Client: The target is bacterial cytochrome c-L, with this sequence: MTLKTIFLAGGAALAFTFAAAAQMQFSHTVEGTPLDLSFAPEEGRDTEAVKAFLQTGVNQYNEQPDALKEGEELYLTACSGCHGHVAEGKLGPGLNDSYWTYPKNETDKGLFETIYGGAQGMMGPQYGHLNLDEMLKVMAWTRHLFTGDPSEAVWLTREQRQSFKPYGSEGG

The starting minibinder is: SKKELKKMSKEELKLYKELKKEWKKNPNFKDEFRQVMLNELMEFIEENPGISEEEIKELLKEFEDMMDEIWDLVEEVPQ

The predicted pose of the binder on its target:
Amino acid sequence: MTLKTIFLAGGAALAFTFAAAAQMQFSHTVEGTPLDLSFAPEEGRDTEAVKAFLQTGVNQYNEQPDALKEGEELYLTACSGCHGHVAEGKLGPGLNDSYWTYPKNETDKGLFETIYGGAQGMMGPQYGHLNLDEMLKVMAWTRHLFTGDPSEAVWLTREQRQSFKPYGSEGG
Amino acid sequence: SKKELKKMSKEELKLYKELKKEWKKNPNFKDEFRQVMLNELMEFIEENPGISEEEIKELLKEFEDMMDEIWDLVEEVPQ
């Protein structure tokens, strides 16, 4: 795909998004059906971070120290039993590529869809356990655990990628 | 660059001026624009299951280079 083609498609998408003033639409990762966000708890719906995320897909909690502290606690309680203490998965320590069964999970929109609605197998929907604000915090902690090349962290802003240190690499 | 500005079509220049205007209104617009465009790219990838993981990585790298080029040009266009 040429740069001009991507730019023209992007311009059309931008015009549609801002002209409609609409929130993003979220879809179940496996089934493709619309997700109903009213199933989430009432608490945590109206935070600035949730409002911004629902409109733009930007998670304001990414790399924010206070949110990361809360996200870590939530991750260890809700996620680590299946995904490991540092999101290491099933293979041995020290090898951590961004390797996704669902490529859309490289965006925070896609990751949210997968957490909220669940995926295949033992990954059930999390809307019964976490509110929307808590999901963004747990996502931010999960992203903080990334061990790959910071240039591949497409969910982060450019400034965040420039300062991001792959998890576990501090002794450098 | 100024050389790239002079080569722009009338339509392209208008688009970059619009992006600059929105960015001045909203400091977060640059990141928001990037995420919207990234979501469009991921939708394209999902619609084309024959794209390999290596090709996806190359597309994402090209995407980031294109975002850098766009915002460099946006900074240079007059208001």
């Amino acid at each position: 795909m040429t740069l001009k083609t991507i730019f023209l498609a992007g311009g059309a998408a931008l015009a549609f998004t801002f002209a409609a003033a609409a929130q993003m639409q979220f879809s179940h990762t496996v089934e493709g059906t619309p997700l109903d966000l009213s199933f989430a708890p009432e608490e945590g719906r109206d935070t600035e971070a949730v409002k911004a995320f629902l409109q733009t897909g930007v998670n304001q909690y990414n790399e924010q120290p206070d949110a990361l502290k809360e996200g870590e606690e939530l991750y260890l309680t809700a996620c680590s039993g299946c995904h490991g203490h540092v999101a290491e998965g099933k293979l041995g320590p020290g090898l951590n590529d961004s390797y996704w069964t669902y490529p859309k999970n490289e965006t925070d929109k896609g990751l949210f869809e997968t957490i909220y609605g669940g995926a295949q197998g033992m990954m059930g929907p999390q809307y019964g356990h976490l509110n929307l604000d808590e999901m963004l915090k747990v996502m931010a902690w999960t992203r903080h655990l990334f061990t790959g090349d910071p240039s591949e962290a497409v969910w982060l802003t450019r400034e965040q990628r420039q300062s991001f240190k792959p998890y576990g690499s501090e002794g450098g | 660059s100024k050389k790239e500005l002079k080569k722009m079509s009338k339509e392209e220049l208008k688009l970059y001026k619009e992006l600059k205007k929105e960015w001045k209104k909203n400091p977060n617009f640059k990141d928001e624009f990037r995420q919207v465009m990234l979501n469009e790219l991921m939708e394209f990838i999902e619609e084309n299951p024959g794209i390999s993981e290596e090709e996806i990585k190359e597309l994402l790298k090209e995407f980031e280079d294109m975002m850098d080029e766009i915002w460099d040009l946006v900074e240079e266009v007059p208001q």

Where does it sit?

Consultant: Its third helix runs from the target's nonpolar Leu14 and Phe18, past Thr56, to Lys104, Thr107 and Val154, while acidic residues on its fourth helix meet the target's Arg158 and Arg161. All structures and binding effects here are computed, not measured.

Client: Trial 1 is E53I. The binder's Glu53 rests against the target's Tyr99.

Consultant: Predicted affinity is far lower, and no reliable pose emerges. A nonpolar, branched side chain may suit this spot poorly. The starting design remains the parent sequence.

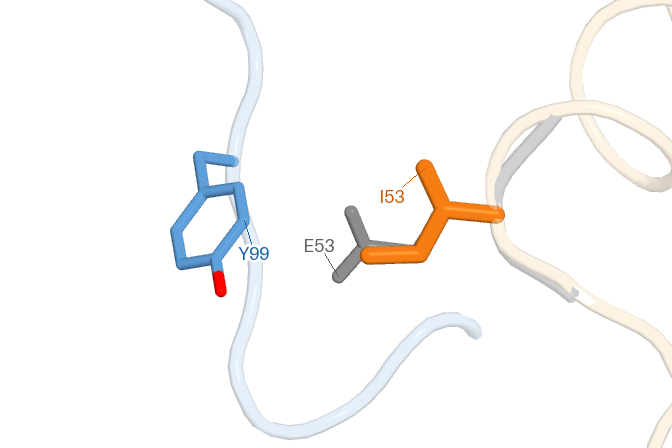
E53I overlaid on the earlier pose near Tyr99, with the old side chain gray, the new orange and target residues blue. In every panel, a dashed line is a polar contact in that particular model; the text goes by what most predictions agree on, which may be fewer bonds.

Client: What about K30Q/E53Y? Besides Glu53's contact, Lys30 lies near the target's like-charged Arg158.

Consultant: The pair lowers predicted affinity and is dropped. The pose is again uncertain, so neither replacement can be singled out.

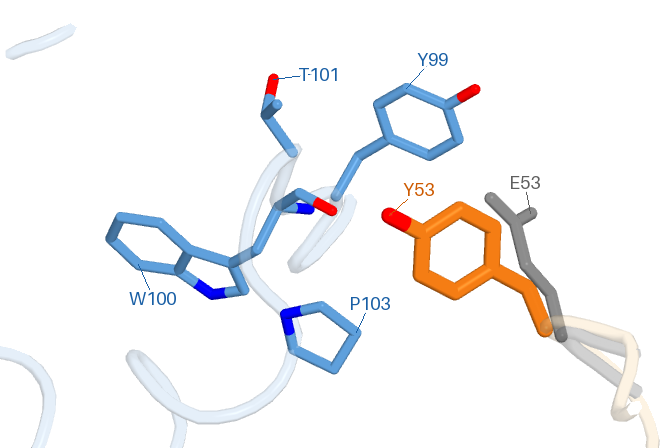
E53Y overlaid on the earlier pose, with target Tyr99, Trp100 and Pro103.

Client: Next is Q35L/E46Q. Gln35 touches the target's Val58, and Glu46 its Lys104.

Consultant: Predicted affinity is about the same, so the parent sequence stays. Leu35 keeps the Val58 contact and Gln46 only grazes Lys104. The binder shifts, and contacts gained perhaps offset those lost.

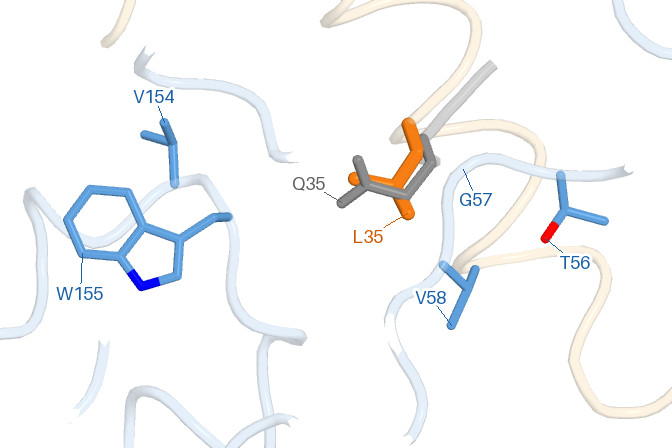
Q35L with target Thr56, Val58 and Val154.

Client: And V36I/L60K? Val36 brushes the target's Thr56, and Leu60 its Glu106 and Val154.

Consultant: Predicted affinity is higher, and both enter the parent sequence. Ile36 still only brushes Thr56, but Lys60 forms a salt bridge with Glu106, and the binder's Glu43 gains one with the target's Lys109. Charge pairing is the likely benefit, though neither replacement is tested alone.

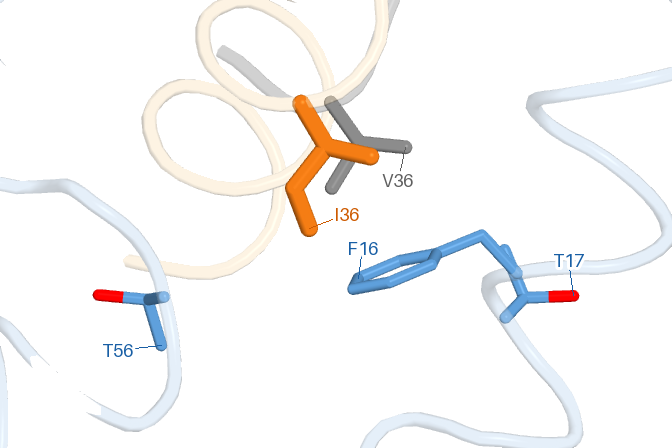
V36I with target Phe16, Thr17 and Thr56.

Client: Trial 5 is E58D, where Glu58 has no lasting target contact.

Consultant: There is no real change in predicted affinity, and it is not kept. Asp58 retains the charge and also stays clear of the target.

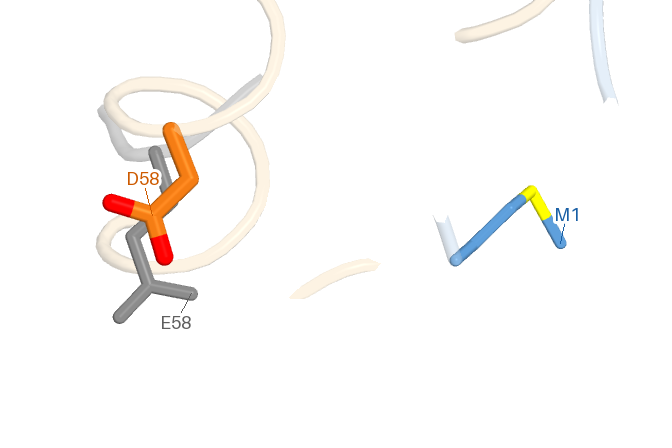
E58D with target Met1.

Client: What of E53Q? Glu53 now just grazes the target's Tyr99.

Consultant: Predicted affinity holds level, and Glu53 stays. Gln53 makes no persistent contact, so neither the charge nor the touch on Tyr99 seems essential here.

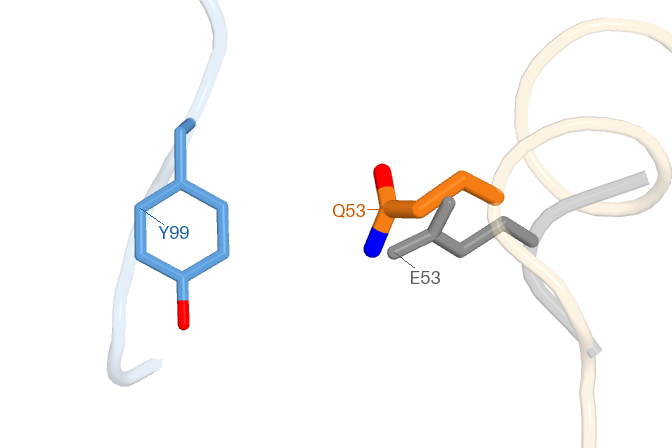
E53Q with target Tyr99.

Client: Then L15M/R34M. Leu15 has no stable contact, while Arg34 hydrogen-bonds to the target backbone at Val154 and Leu156, near the like-charged Arg161.

Consultant: The pair leaves predicted affinity about where it was and is set aside. Met15 skims the target's Ala12, while Met34 lies against its Arg158, which gains a salt bridge with the binder's Glu64. These gains may offset the lost hydrogen bonds.

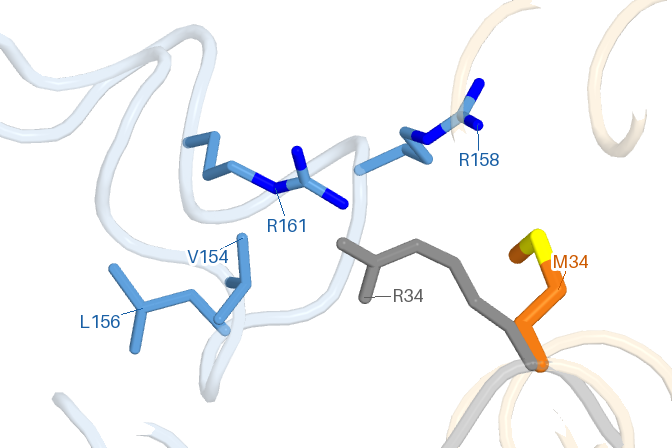
R34M with target Val154, Leu156, Arg158 and Arg161.

Client: And E18Y/R34Q? Glu18 has no regular target partner, and Arg34 has those same backbone bonds.

Consultant: Predicted affinity is lower, so both are discarded. Tyr18 only brushes the target's Thr17, and Gln34 its Arg158. The bonds may be lost without enough compensation, but Tyr18 could also be responsible.

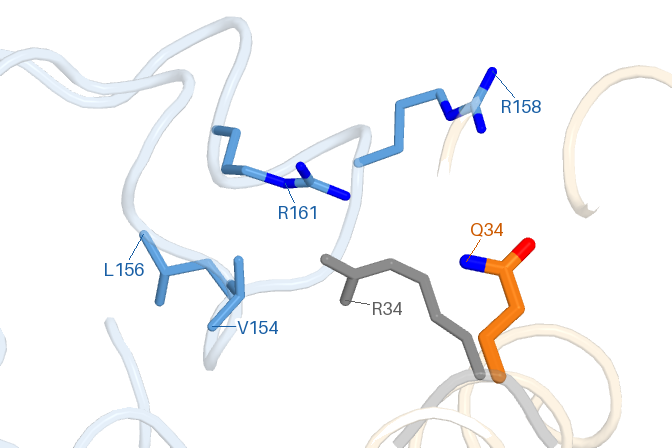
R34Q with target Val154, Leu156, Arg158 and Arg161.

Client: Trial 9 is L38M/L59I. Leu38 sits against the target's Thr107 and Val154; Leu59 has no consistent contact.

Consultant: Predicted affinity is similar, and neither is kept. Met38 retains only Val154, and Ile59 stays free. The binder moves, apparently trading hydrogen bonds for packing around the target's Leu14 and Ala15.

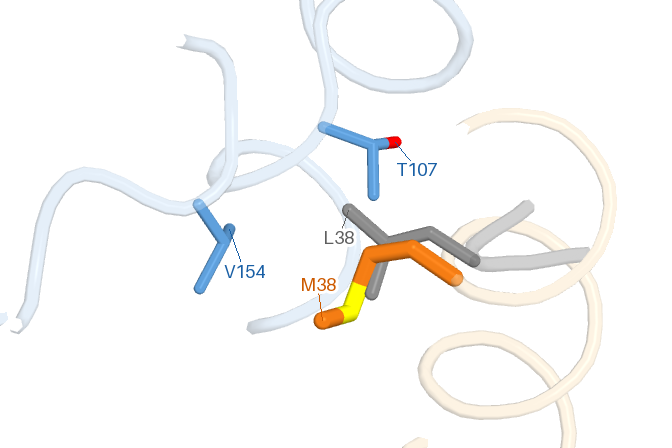
L38M with target Thr107 and Val154.

Client: What about Q35S? Gln35 touches the target's Val58 and hydrogen-bonds to its Val154 backbone.

Consultant: This gives higher predicted affinity and joins the parent sequence. Ser35 bonds to the target's Thr56 backbone instead; its short side chain may let the helix settle closer to that residue.

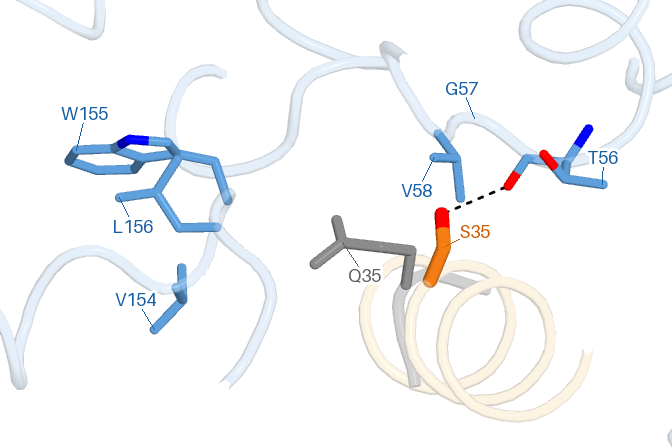
Q35S with target Thr56, Val58 and Val154.

Client: Next, E32K/N39Y. Glu32 contacts the target's Phe18 and Thr56, and Asn39 its Lys109.

Consultant: Predicted affinity is far higher, and both are carried forward. Lys32 hydrogen-bonds to the target backbone at Ala19 and Ala21 and lies against Met24, Gln55 and Thr56. Tyr39 bonds to the target's Lys104 and Glu113 and packs against Lys109 and Gly110. Lysine's amine suits backbone carbonyls, and tyrosine offers both a broad ring and a hydroxyl, so both may contribute.

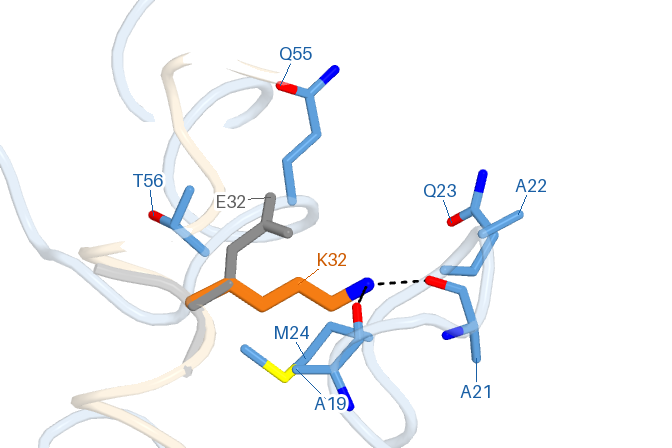
E32K, the old binder overlaid on the new pose, with target Ala19, Ala21, Met24 and Thr56.

Client: And L15M/M42Q? Leu15 now meets the target's Ala12 and Phe16, and Met42 its Pro103, Lys104, Glu106 and Thr107.

Consultant: Predicted affinity is much lower, and the parent sequence stands. Met15 loses its contacts, while Gln42 stays in place and hydrogen-bonds to Glu106. Lost nonpolar packing at either position could explain it.

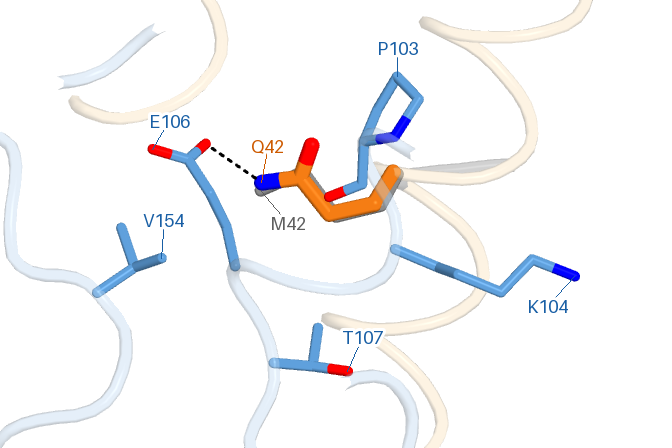
M42Q with target Pro103, Lys104, Glu106 and Thr107.

Client: Trial 13 is S35Q/I36V, restoring starting residues. Ser35 bonds to the target's Thr56, and Ile36 touches its Ala15, Phe18, Ala19 and Met24.

Consultant: Predicted affinity hardly moves, so Ser35 and Ile36 stay. Gln35 bonds to the target's Gly57 backbone, and Val36 keeps Ala15 and Met24. This pose seems to accommodate either pair.

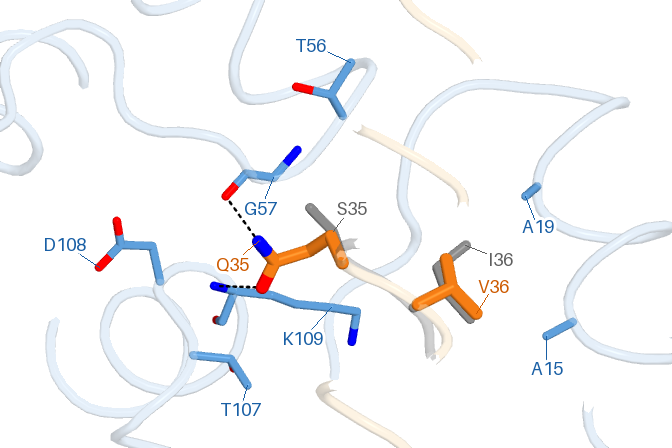
S35Q/I36V with target Ala15, Ala19, Thr56 and Gly57.

Client: What of L41I? Leu41 leans on the target's Phe7.

Consultant: It makes little difference to predicted affinity and is not adopted. Ile41 meets the target's Leu3 instead, swapping one nonpolar partner for another.

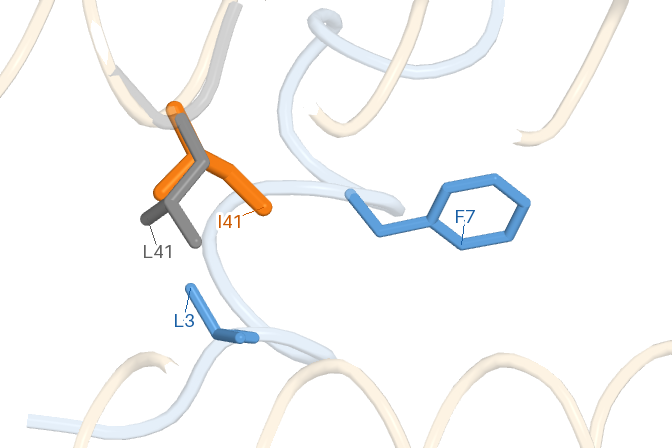
L41I with target Leu3 and Phe7.

Client: And L59F? Leu59 now touches the target's Leu3.

Consultant: Predicted affinity is essentially unchanged, and Leu59 stays. Phe59 has no lasting contact, suggesting that this one matters little.

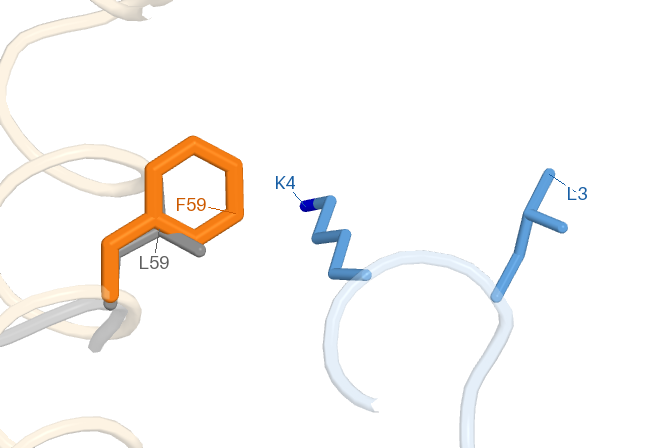
L59F with target Leu3 and Lys4.

Client: Then K32E, at the lysine bonded to the target's Ala19 and Ala21 backbone.

Consultant: Far lower predicted affinity follows, so Lys32 stays. Glu32 touches only the target's Thr56, and the binder's Leu15 and Leu19 lose their packing on its Phe16. A carboxylate cannot donate hydrogen bonds to carbonyls, which probably explains the loss. This isolates Lys32 as important, even with Tyr39 present.

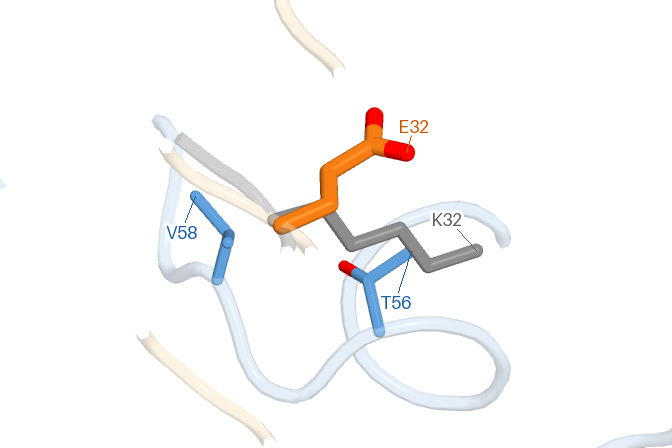
K32E, the old binder overlaid on the new pose, with target Thr56 and Val58.

Client: What about E46Q alone? Glu46 now rests on the target's Pro103.

Consultant: Predicted affinity is comparable, and the parent sequence is retained. Gln46 makes the same contact, so the charge appears dispensable.

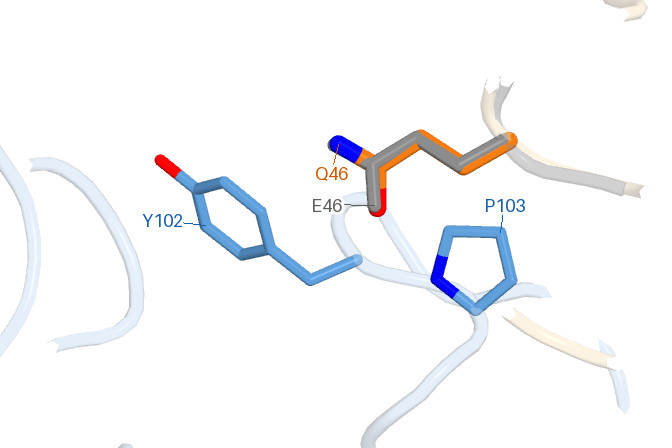
E46Q with target Tyr102 and Pro103.

Client: And R34M alone? Arg34 bonds to the target's Val154 backbone, still near Arg161.

Consultant: Predicted affinity is far lower, and Arg34 stays. Met34 finds no stable partner, and the binder's Lys32 and Glu40 lose backbone bonds to the target's Ala19 and Ala15. In trial 7, with another parent sequence and L15M alongside, methionine reached the target's Arg158. Without that compensation, arginine's bond seems needed to hold the helix.

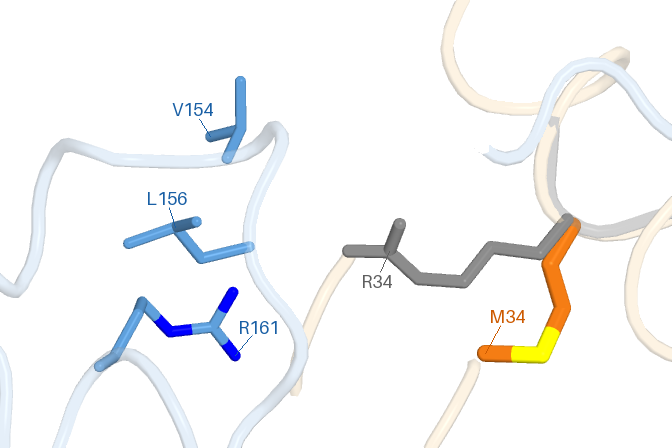
R34M with target Val154, Leu156 and Arg161.

Client: Which design is best overall?

Consultant: The one from trial 11, carrying E32K/Q35S/V36I/N39Y/L60K, with a confidently modelled interface and far higher predicted affinity than the start: SKKELKKMSKEELKLYKELKKEWKKNPNFKDKFRSIMLYELMEFIEENPGISEEEIKELKKEFEDMMDEIWDLVEEVPQ

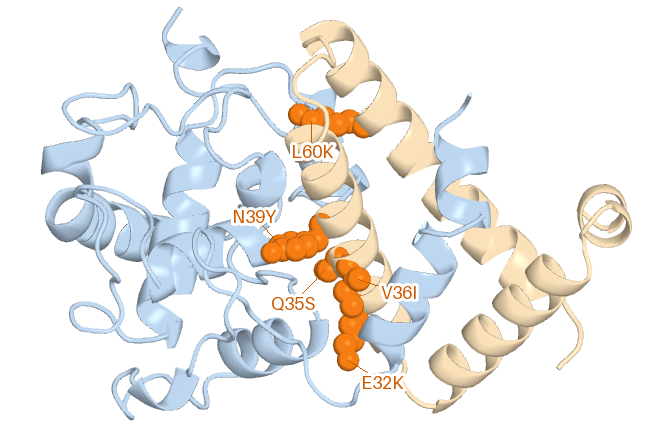
The final complex, target pale blue and binder pale orange, with side chains that differ from the start as orange spheres.

Client: So what does this target want?

Consultant: The predictions favor long, positively charged hydrogen-bond donors at binder positions 32 and 34, reaching the target backbone at Ala19, Ala21 and Val154. With less direct evidence, they favor tyrosine at 39, by the target's Lys104 and Glu113, and lysine at 60, by its Glu106. Position 35 takes serine or glutamine, each bonding to backbone.

Nonpolar binder residues supply the packing: Leu15, Phe33, Ile36 and Met37 around the target's Ala12 to Ala19, and Leu38 and Met42 by its Thr107. Binder positions 41, 46, 58 and 59 tolerate the modest replacements tried.

The predictions argue against glutamate at 32, methionine at 34 in the final pose, isoleucine at 53 in the starting design, and the pairs L15M/M42Q, E18Y/R34Q and K30Q/E53Y.